Fitting a helical minibinder to a mixed surface on Cas2

This site posed a problem of mixed chemistry: a binder had to cover small alanines and larger hydrophobic side chains while accommodating nearby polar groups and exposed backbone. The target was the CRISPR-associated endoribonuclease Cas2 from Cyanobacteriota. All structures and binding effects here were computed, and none was tested experimentally.

Target sequence: MAIKLLYLIIYDLPDDKAANKRRNRLHKMLSGYGEWTQYSVFECFLTATQFARLQIQIERLIKPETDSVRIYILDTGAIKRTLVYGSKRPRQPEAIIL

Starting binder, 86 residues: QSKIEKLKKKIEELIDELLKESGEEMELEAKALKRAIRKPSVTLIEIWKNVLFHFKIEFADNPRLKKLIDEVIKLIEEVIEELKKQ

Computed backbone of the complex, before any changes:
Amino acid sequence: MAIKLLYLIIYDLPDDKAANKRRNRLHKMLSGYGEWTQYSVFECFLTATQFARLQIQIERLIKPETDSVRIYILDTGAIKRTLVYGSKRPRQPEAIIL
Amino acid sequence: QSKIEKLKKKIEELIDELLKESGEEMELEAKALKRAIRKPSVTLIEIWKNVLFHFKIEFADNPRLKKLIDEVIKLIEEVIEELKKQ
């Protein structure tokens, strides 16, 4: 079975009608890969092939001159060193606000 | 030989070592990587360079694979530079 790693995906898009549509599409796409945690942050467990596919989809969705997507590839040690303070309930996703 | 031909040869070596380590589980990735370098583009090669970081973490305890992956990453960066000049 192919090994999955934790991908922390953070995105930031401007606040305008067109970008909000892209943000909604990005949120929907990422929801098929993993879990929304807060704001514009997803945690996805991906194989290498899933990561290749994800990159293609991101490239198709974003407008590079205005949009930002940051992806951290984490190992098992990084998962164990993750600290959580405060509420564990996610806020309503920014992407579903119309 | 061109940098692209050097890259293709090194990727074949990497594919062979990946298949030895993981066998059937790696066949999809190996095929996709081989396809990606057949007709290289900056976008596609960059996607697969990024995938090599997944393998580098997955095979962190395999010094031979780690070294091969680093060599392939370096060659990819050189090929991307060459392609951008054209």

In the starting model, binder helix 3 lay across the target helix bearing A48, A52 and Q55 and reached the target's strand residues L5, Y7 and I73. Helix 2 met target M1 and T49. Below, target residues are always labelled as such, and all others belong to the binder. Each mutant was built on and compared with the incumbent, the best design so far.

E25D+F55I was predicted to diminish binding. D25 preserved the glutamate's hydrogen bond to the backbone of target M1, but I55 only grazed target A48, where the phenylalanine had packed. I57 also lost target I73. Poorer hydrophobic coverage may have outweighed a new hydrogen bond from E58 to the target I3 backbone.

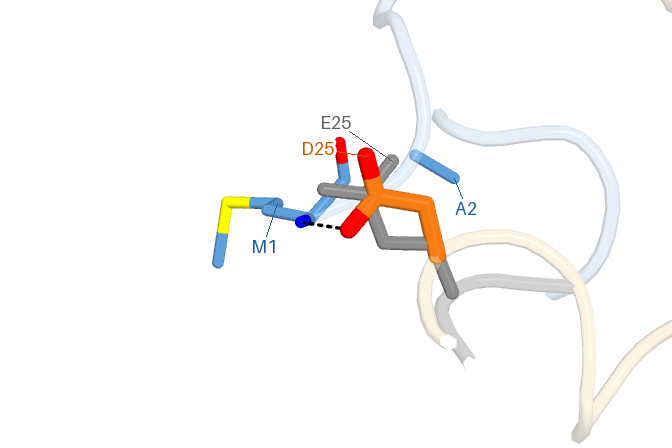
E25D beside target M1 and A2, with the old side chain gray, the new one orange and target residues blue, as in all close-ups. Here and below, any dashes link polar atoms that lie close in one sampled model; the description keeps to bonds found in a majority of the models.

With E25V+I47L, the modelled interaction got weaker. V25 rested against target M1 and A2, but its hydrocarbon side chain could not form the hydrogen bond. L47 held on to target Q55 while losing the isoleucine's contacts with target A52 and I56. Either loss could have mattered.

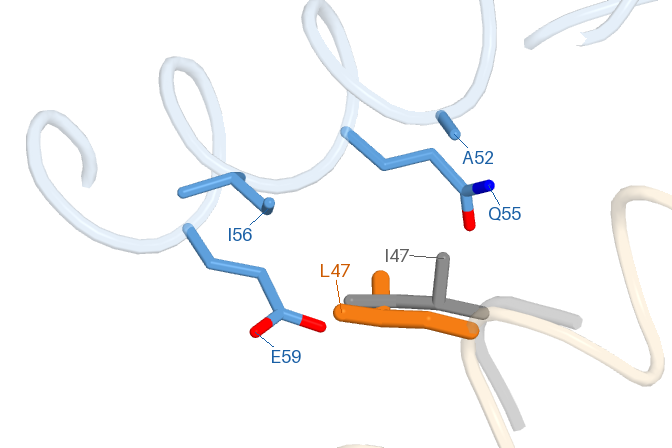
I47L with target A52, Q55, I56 and E59.

Predicted affinity fell sharply for E25Y+V51F+H54M. No reliable pose emerged, so its contacts were unknown. A phenylalanine may have been too large for the place V51 occupied against target A48 and A52, and methionine could not reproduce the hydrogen bonds from H54 to target Y7 and the target I3 backbone.

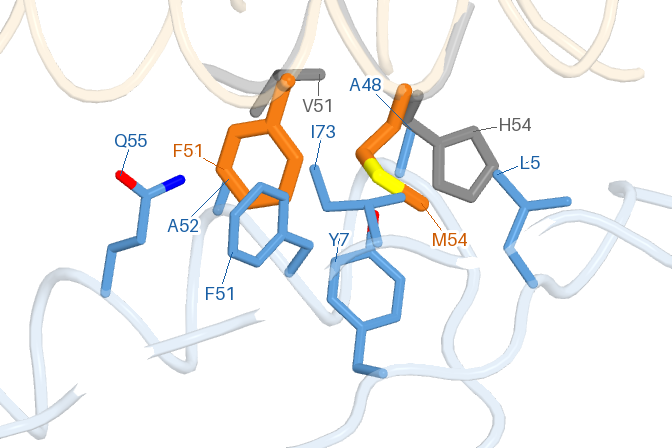
H54M and V51F laid onto the earlier design's pose, near target L5, Y7, A48, F51 and A52.

F55I+E58M was predicted to impair binding severely. M58 packed on target I3 as the glutamate had, but I55 had no stable contact with the target, and E25 lost its hydrogen bond to target M1. Isoleucine again seemed a poor replacement for the ring over target A48.

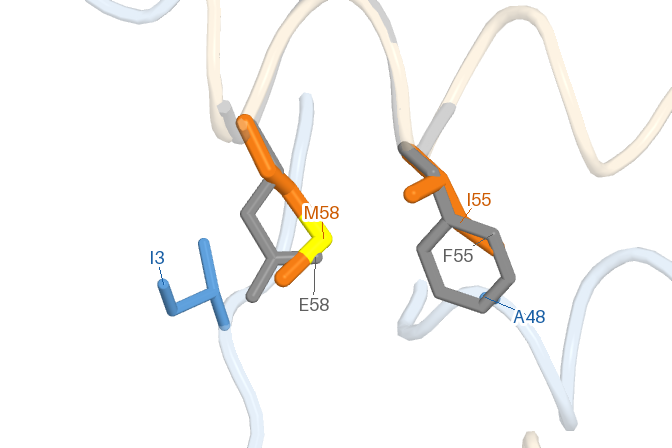
E58M and F55I with target I3 and A48.

E25D+A32M was predicted to boost binding and became the incumbent. D25 kept both the packing and the backbone hydrogen bond at target M1. Neither A32 nor M32 touched the target consistently, but L28 now packed on target T49, perhaps because helix 2 had settled differently. The success of E25D here made F55I the likelier liability in their earlier pairing.

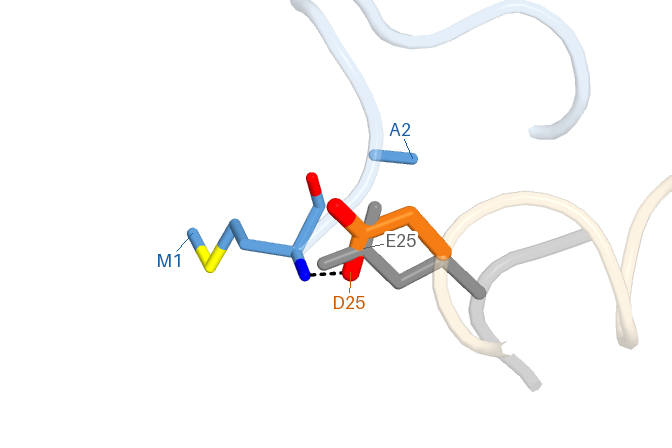
E25D next to target M1 and A2.

For D25T+E29D+H54S, predicted affinity fell. T25 touched target M1 and I3 without the hydrogen bond. S54 still bonded to target Y7, but gave up the histidine's bond to the target I3 backbone and its packing on target L5, T47 and A48. D29 added a bond to the target T49 backbone, apparently too little compensation, especially as L28 lost target T49 and I57 lost target L5.

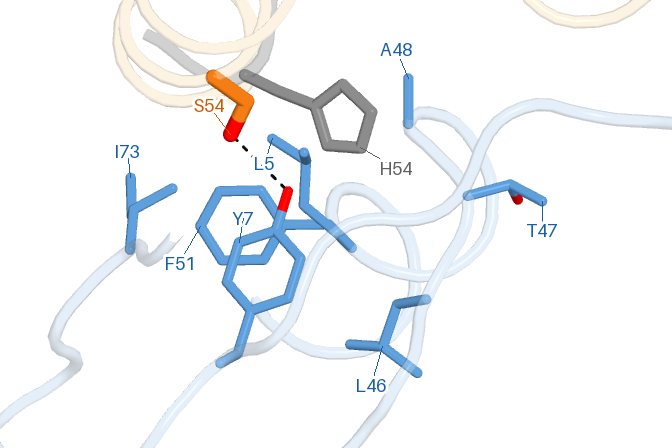
H54S among target L5, Y7, T47 and A48.

The modelled interaction got much weaker with D25M+H54V+F55I. The mutant could not be placed on the target with confidence. It had removed the hydrogen-bonding groups at 25 and 54 along with the ring at 55, so the damage could not be assigned to one substitution.

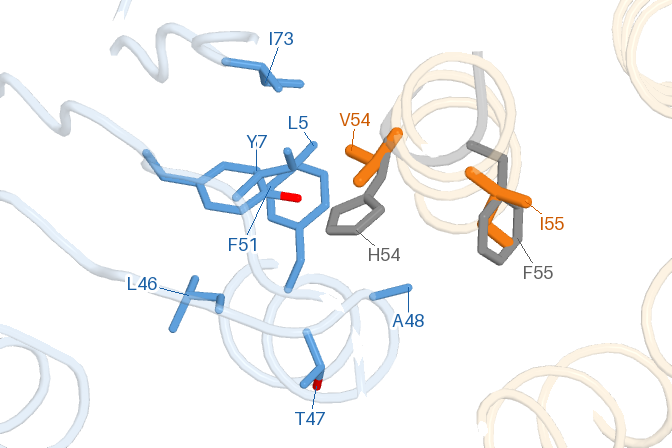
H54V and F55I near target L5, Y7, T47 and A48.

D25H+N50L+F55W was predicted to diminish binding greatly. It too lacked a dependable pose. Leucine could not replace the hydrogen bond from N50 to target Q55, and tryptophan may have crowded target A48, though both explanations were inferences from the incumbent's structure.

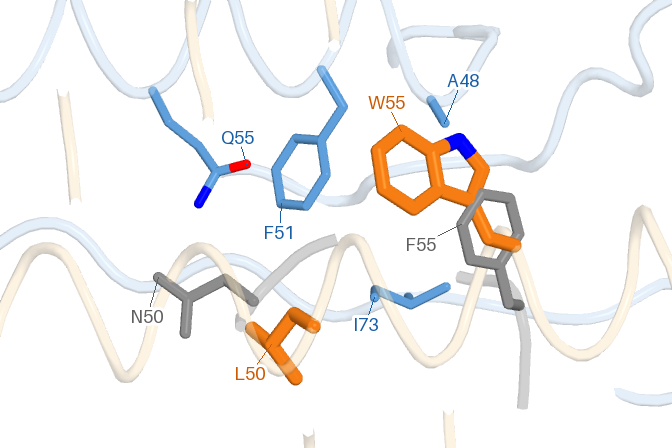
N50L and F55W near target A48, F51 and Q55.

L28Q+I47K+E58A lowered predicted affinity. K47 formed a salt bridge with target E59 but lost the packing on target A52, and Q28 made only marginal contact with target T49. A58 still touched target I3. The new charge pair apparently did not repay the packing surrendered.

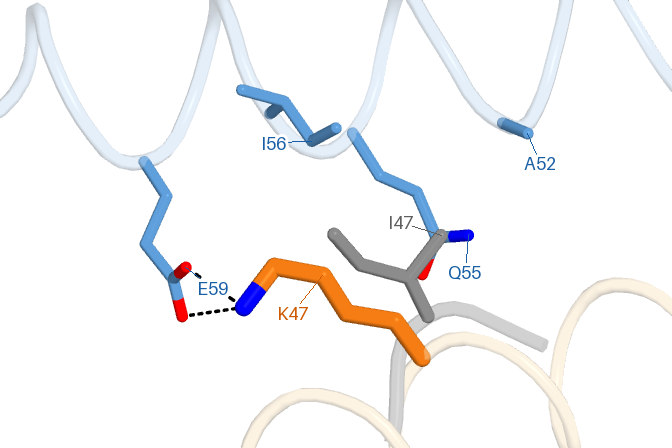
I47K with target A52, Q55, I56 and E59.

D25E+I47T+F53L was predicted to impair binding. E25 made the same contacts as the aspartate, and L53 packed on target I73, which F53 had only brushed. T47 retained target A52 and Q55 but lost target I56. Placing a hydroxyl against the methyl of target A52 may have been unfavorable, though the contacts did not settle the cause.

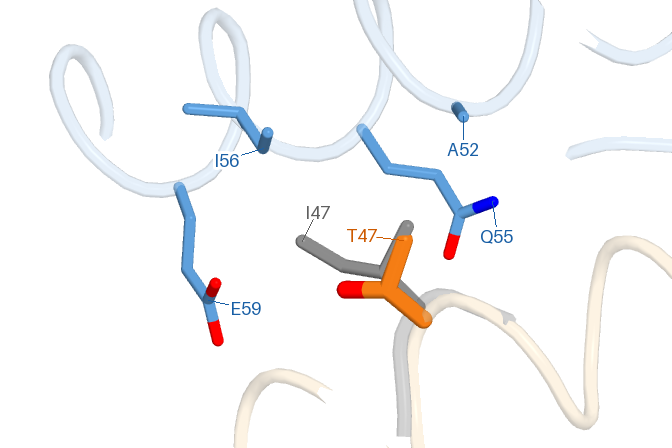
I47T with target A52, Q55, I56 and E59.

With L28I+V51A+E58S, the modelled interaction weakened. I28 and S58 kept their positions' contacts with target T49 and I3, respectively. A51, however, scarcely reached the target, whereas valine had packed on target A48 and A52. An underfilled spot in the middle of the interface was a plausible cause.

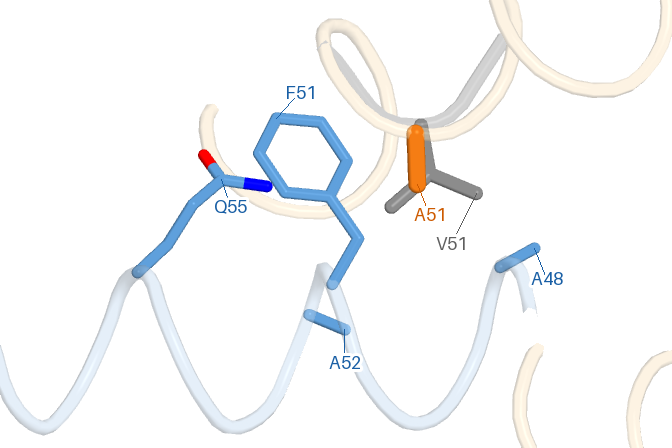
V51A facing target A48, F51, A52 and Q55.

Predicted affinity rose with K34R+I47V+L52G, and this mutant became the incumbent. V47 lost target I56 but kept the packing on target A52 and Q55 and the hydrogen bond from its own backbone to target Q55. It offered threonine's shape without the hydroxyl. Positions 34 and 52 had no persistent target contact before or after, so the contacts left the gain unexplained.

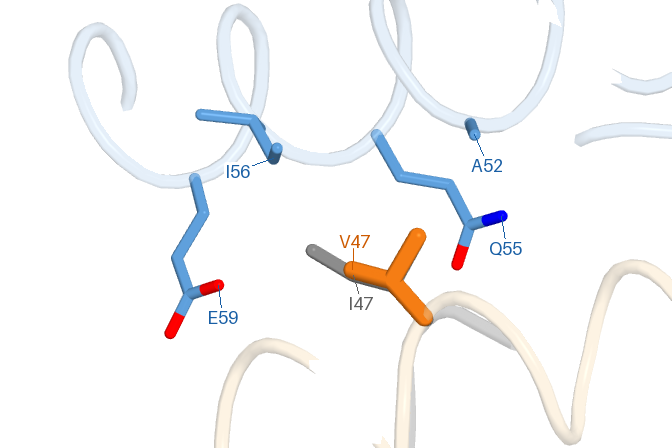
I47V with target A52, Q55, I56 and E59.

D25E+E29D was predicted to diminish binding. E25 matched the aspartate's contacts with target M1. E29, which in this incumbent packed on target A48, gave way to an aspartate hydrogen-bonded to the side chain and backbone of target T49. Extra hydrogen bonds did not make a better design, possibly because burying a carboxylate costs it favorable contact with water.

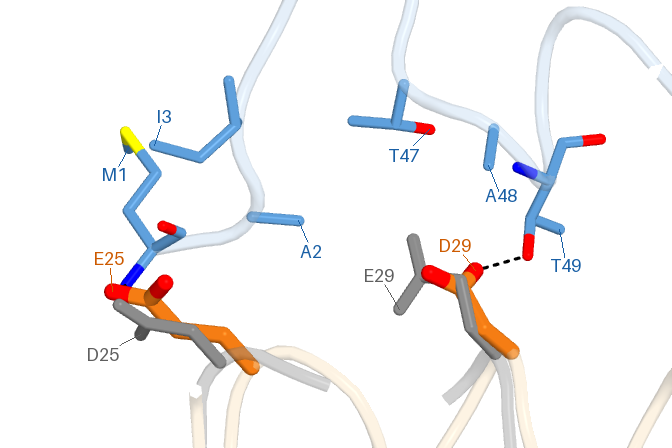
D25E and E29D near target M1, A2, A48 and T49.

The modelled interaction became far weaker with L28N+E46Y. The shorter, polar N28 largely withdrew from target T49, and Y46 merely skimmed target Q55, as the glutamate had. Lost packing at 28 probably contributed, although that small change did not clearly account for so large a drop.

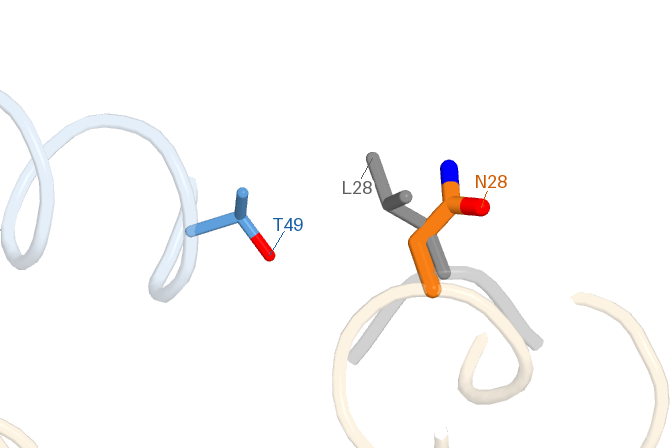
L28N beside target T49.

I11A+L18M+E46R was predicted to improve binding and became the incumbent. R46 formed a salt bridge with target E59, replacing a like charge with a complementary one. Unlike K47 earlier, it did so without sacrificing a packing residue. E29 also gained contact with target T49, and V51 with target F51. The bridge was the most direct explanation, but the helix 1 substitutions, which made no lasting target contact, could have helped indirectly.

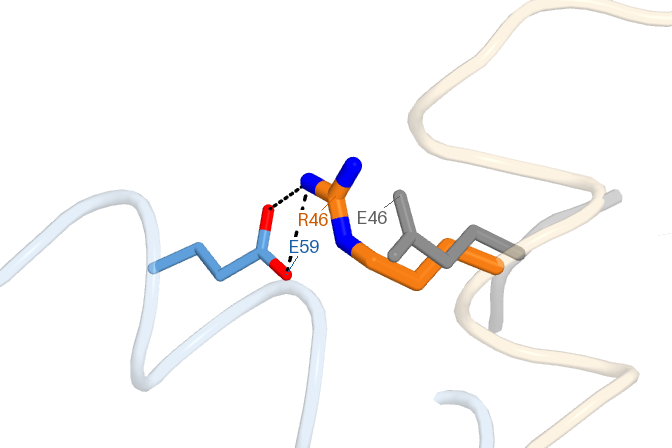
E46R with target E59.

K9E+L28E+K85A left predicted affinity about the same, and the incumbent stayed. E28 preserved the leucine's packing on target T49 and added a salt bridge with target R53, while positions 9 and 85 stayed off the interface. A charge thus seemed tolerable at 28 when the packing survived, but brought no evident benefit in this combination.

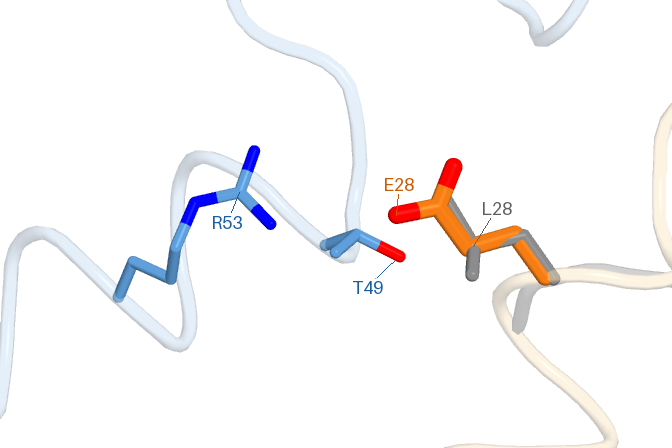
L28E with target T49 and R53.

D25L+L28A+R46Y was predicted to impair binding heavily. L25 touched target M1 without the hydrogen bond, A28 hardly reached target T49, and Y46 could not maintain the salt bridge to target E59. V51 also lost target F51. These losses, spread across the interface, probably added up.

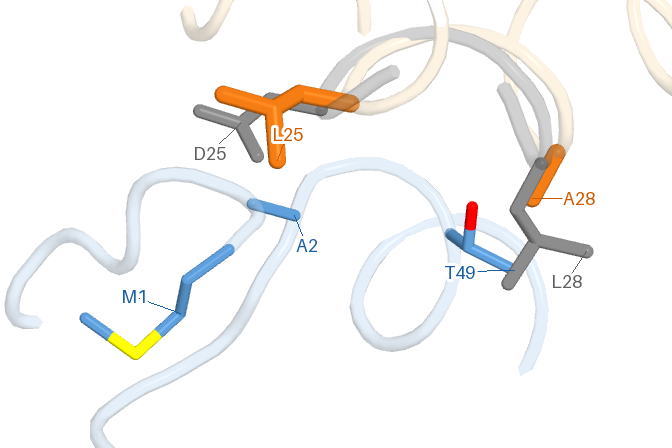
D25L and L28A with target M1, A2 and T49.

For W48S+F53W+I57L, predicted affinity fell. S48 lost the tryptophan's packing on target A52, and W53 remained at the fringe of target I73, like the phenylalanine. L57 kept target L5 and I73 but traded target D75 for target L74. The V47 backbone also lost its bond to target Q55, suggesting that helix 3 sat less snugly.

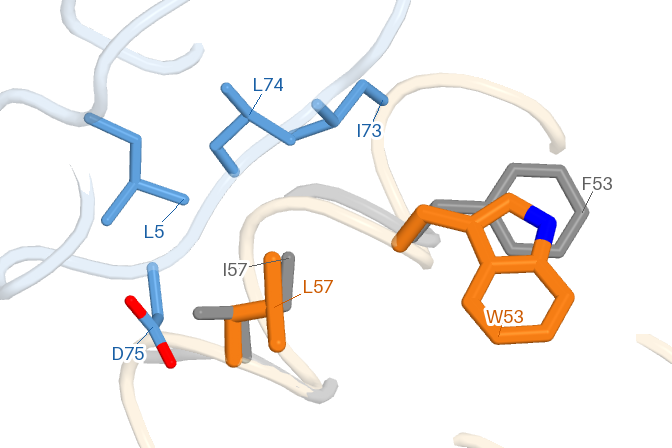
I57L and F53W with target L5, I73, L74 and D75.

The best design overall was the incumbent that emerged from I11A+L18M+E46R. It carried I11A+L18M+E25D+A32M+K34R+E46R+I47V+L52G relative to the start and was predicted to bind far better. Its interface was modelled with confidence, and M32 now joined L28 and E29 against target T49.

Final sequence: QSKIEKLKKKAEELIDEMLKESGEDMELEAKMLRRAIRKPSVTLIRVWKNVGFHFKIEFADNPRLKKLIDEVIKLIEEVIEELKKQ

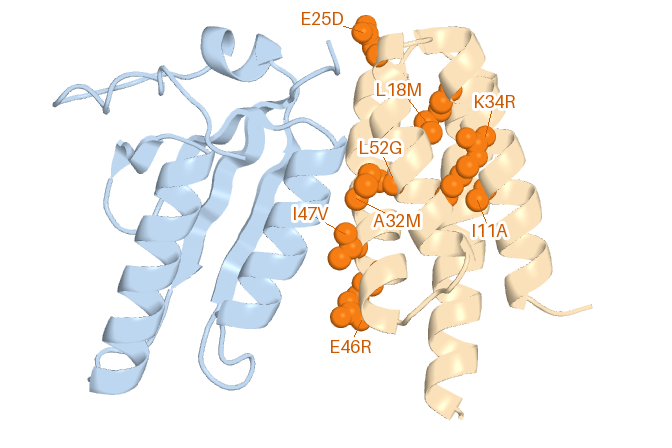
The final complex, with the target pale blue, the binder pale orange and side chains that differ from the start as orange spheres.

The predictions favored a closely fitted hydrophobic center on helix 3, with V47, W48, V51 and F55 covering target A48 and A52, and I57 against target L5 and I73. Among the polar residues, they favored histidine at 54, which combined packing with hydrogen bonds to target Y7 and the target I3 backbone, and asparagine at 50 for target Q55. At the edges, they favored aspartate at 25 for the target M1 backbone, enough side chain at 28 to pack on target T49, glutamate over aspartate at 29, and a positive charge at 46 facing target E59.

They argued against shrinking or greatly enlarging 51, replacing H54 or F55, losing the hydrogen bond at 25, and putting tyrosine at 46. Because every mutant combined substitutions, these preferences remained inferences. Most broadly, a new hydrogen bond or salt bridge that came at the expense of existing packing tended to accompany weaker predicted binding.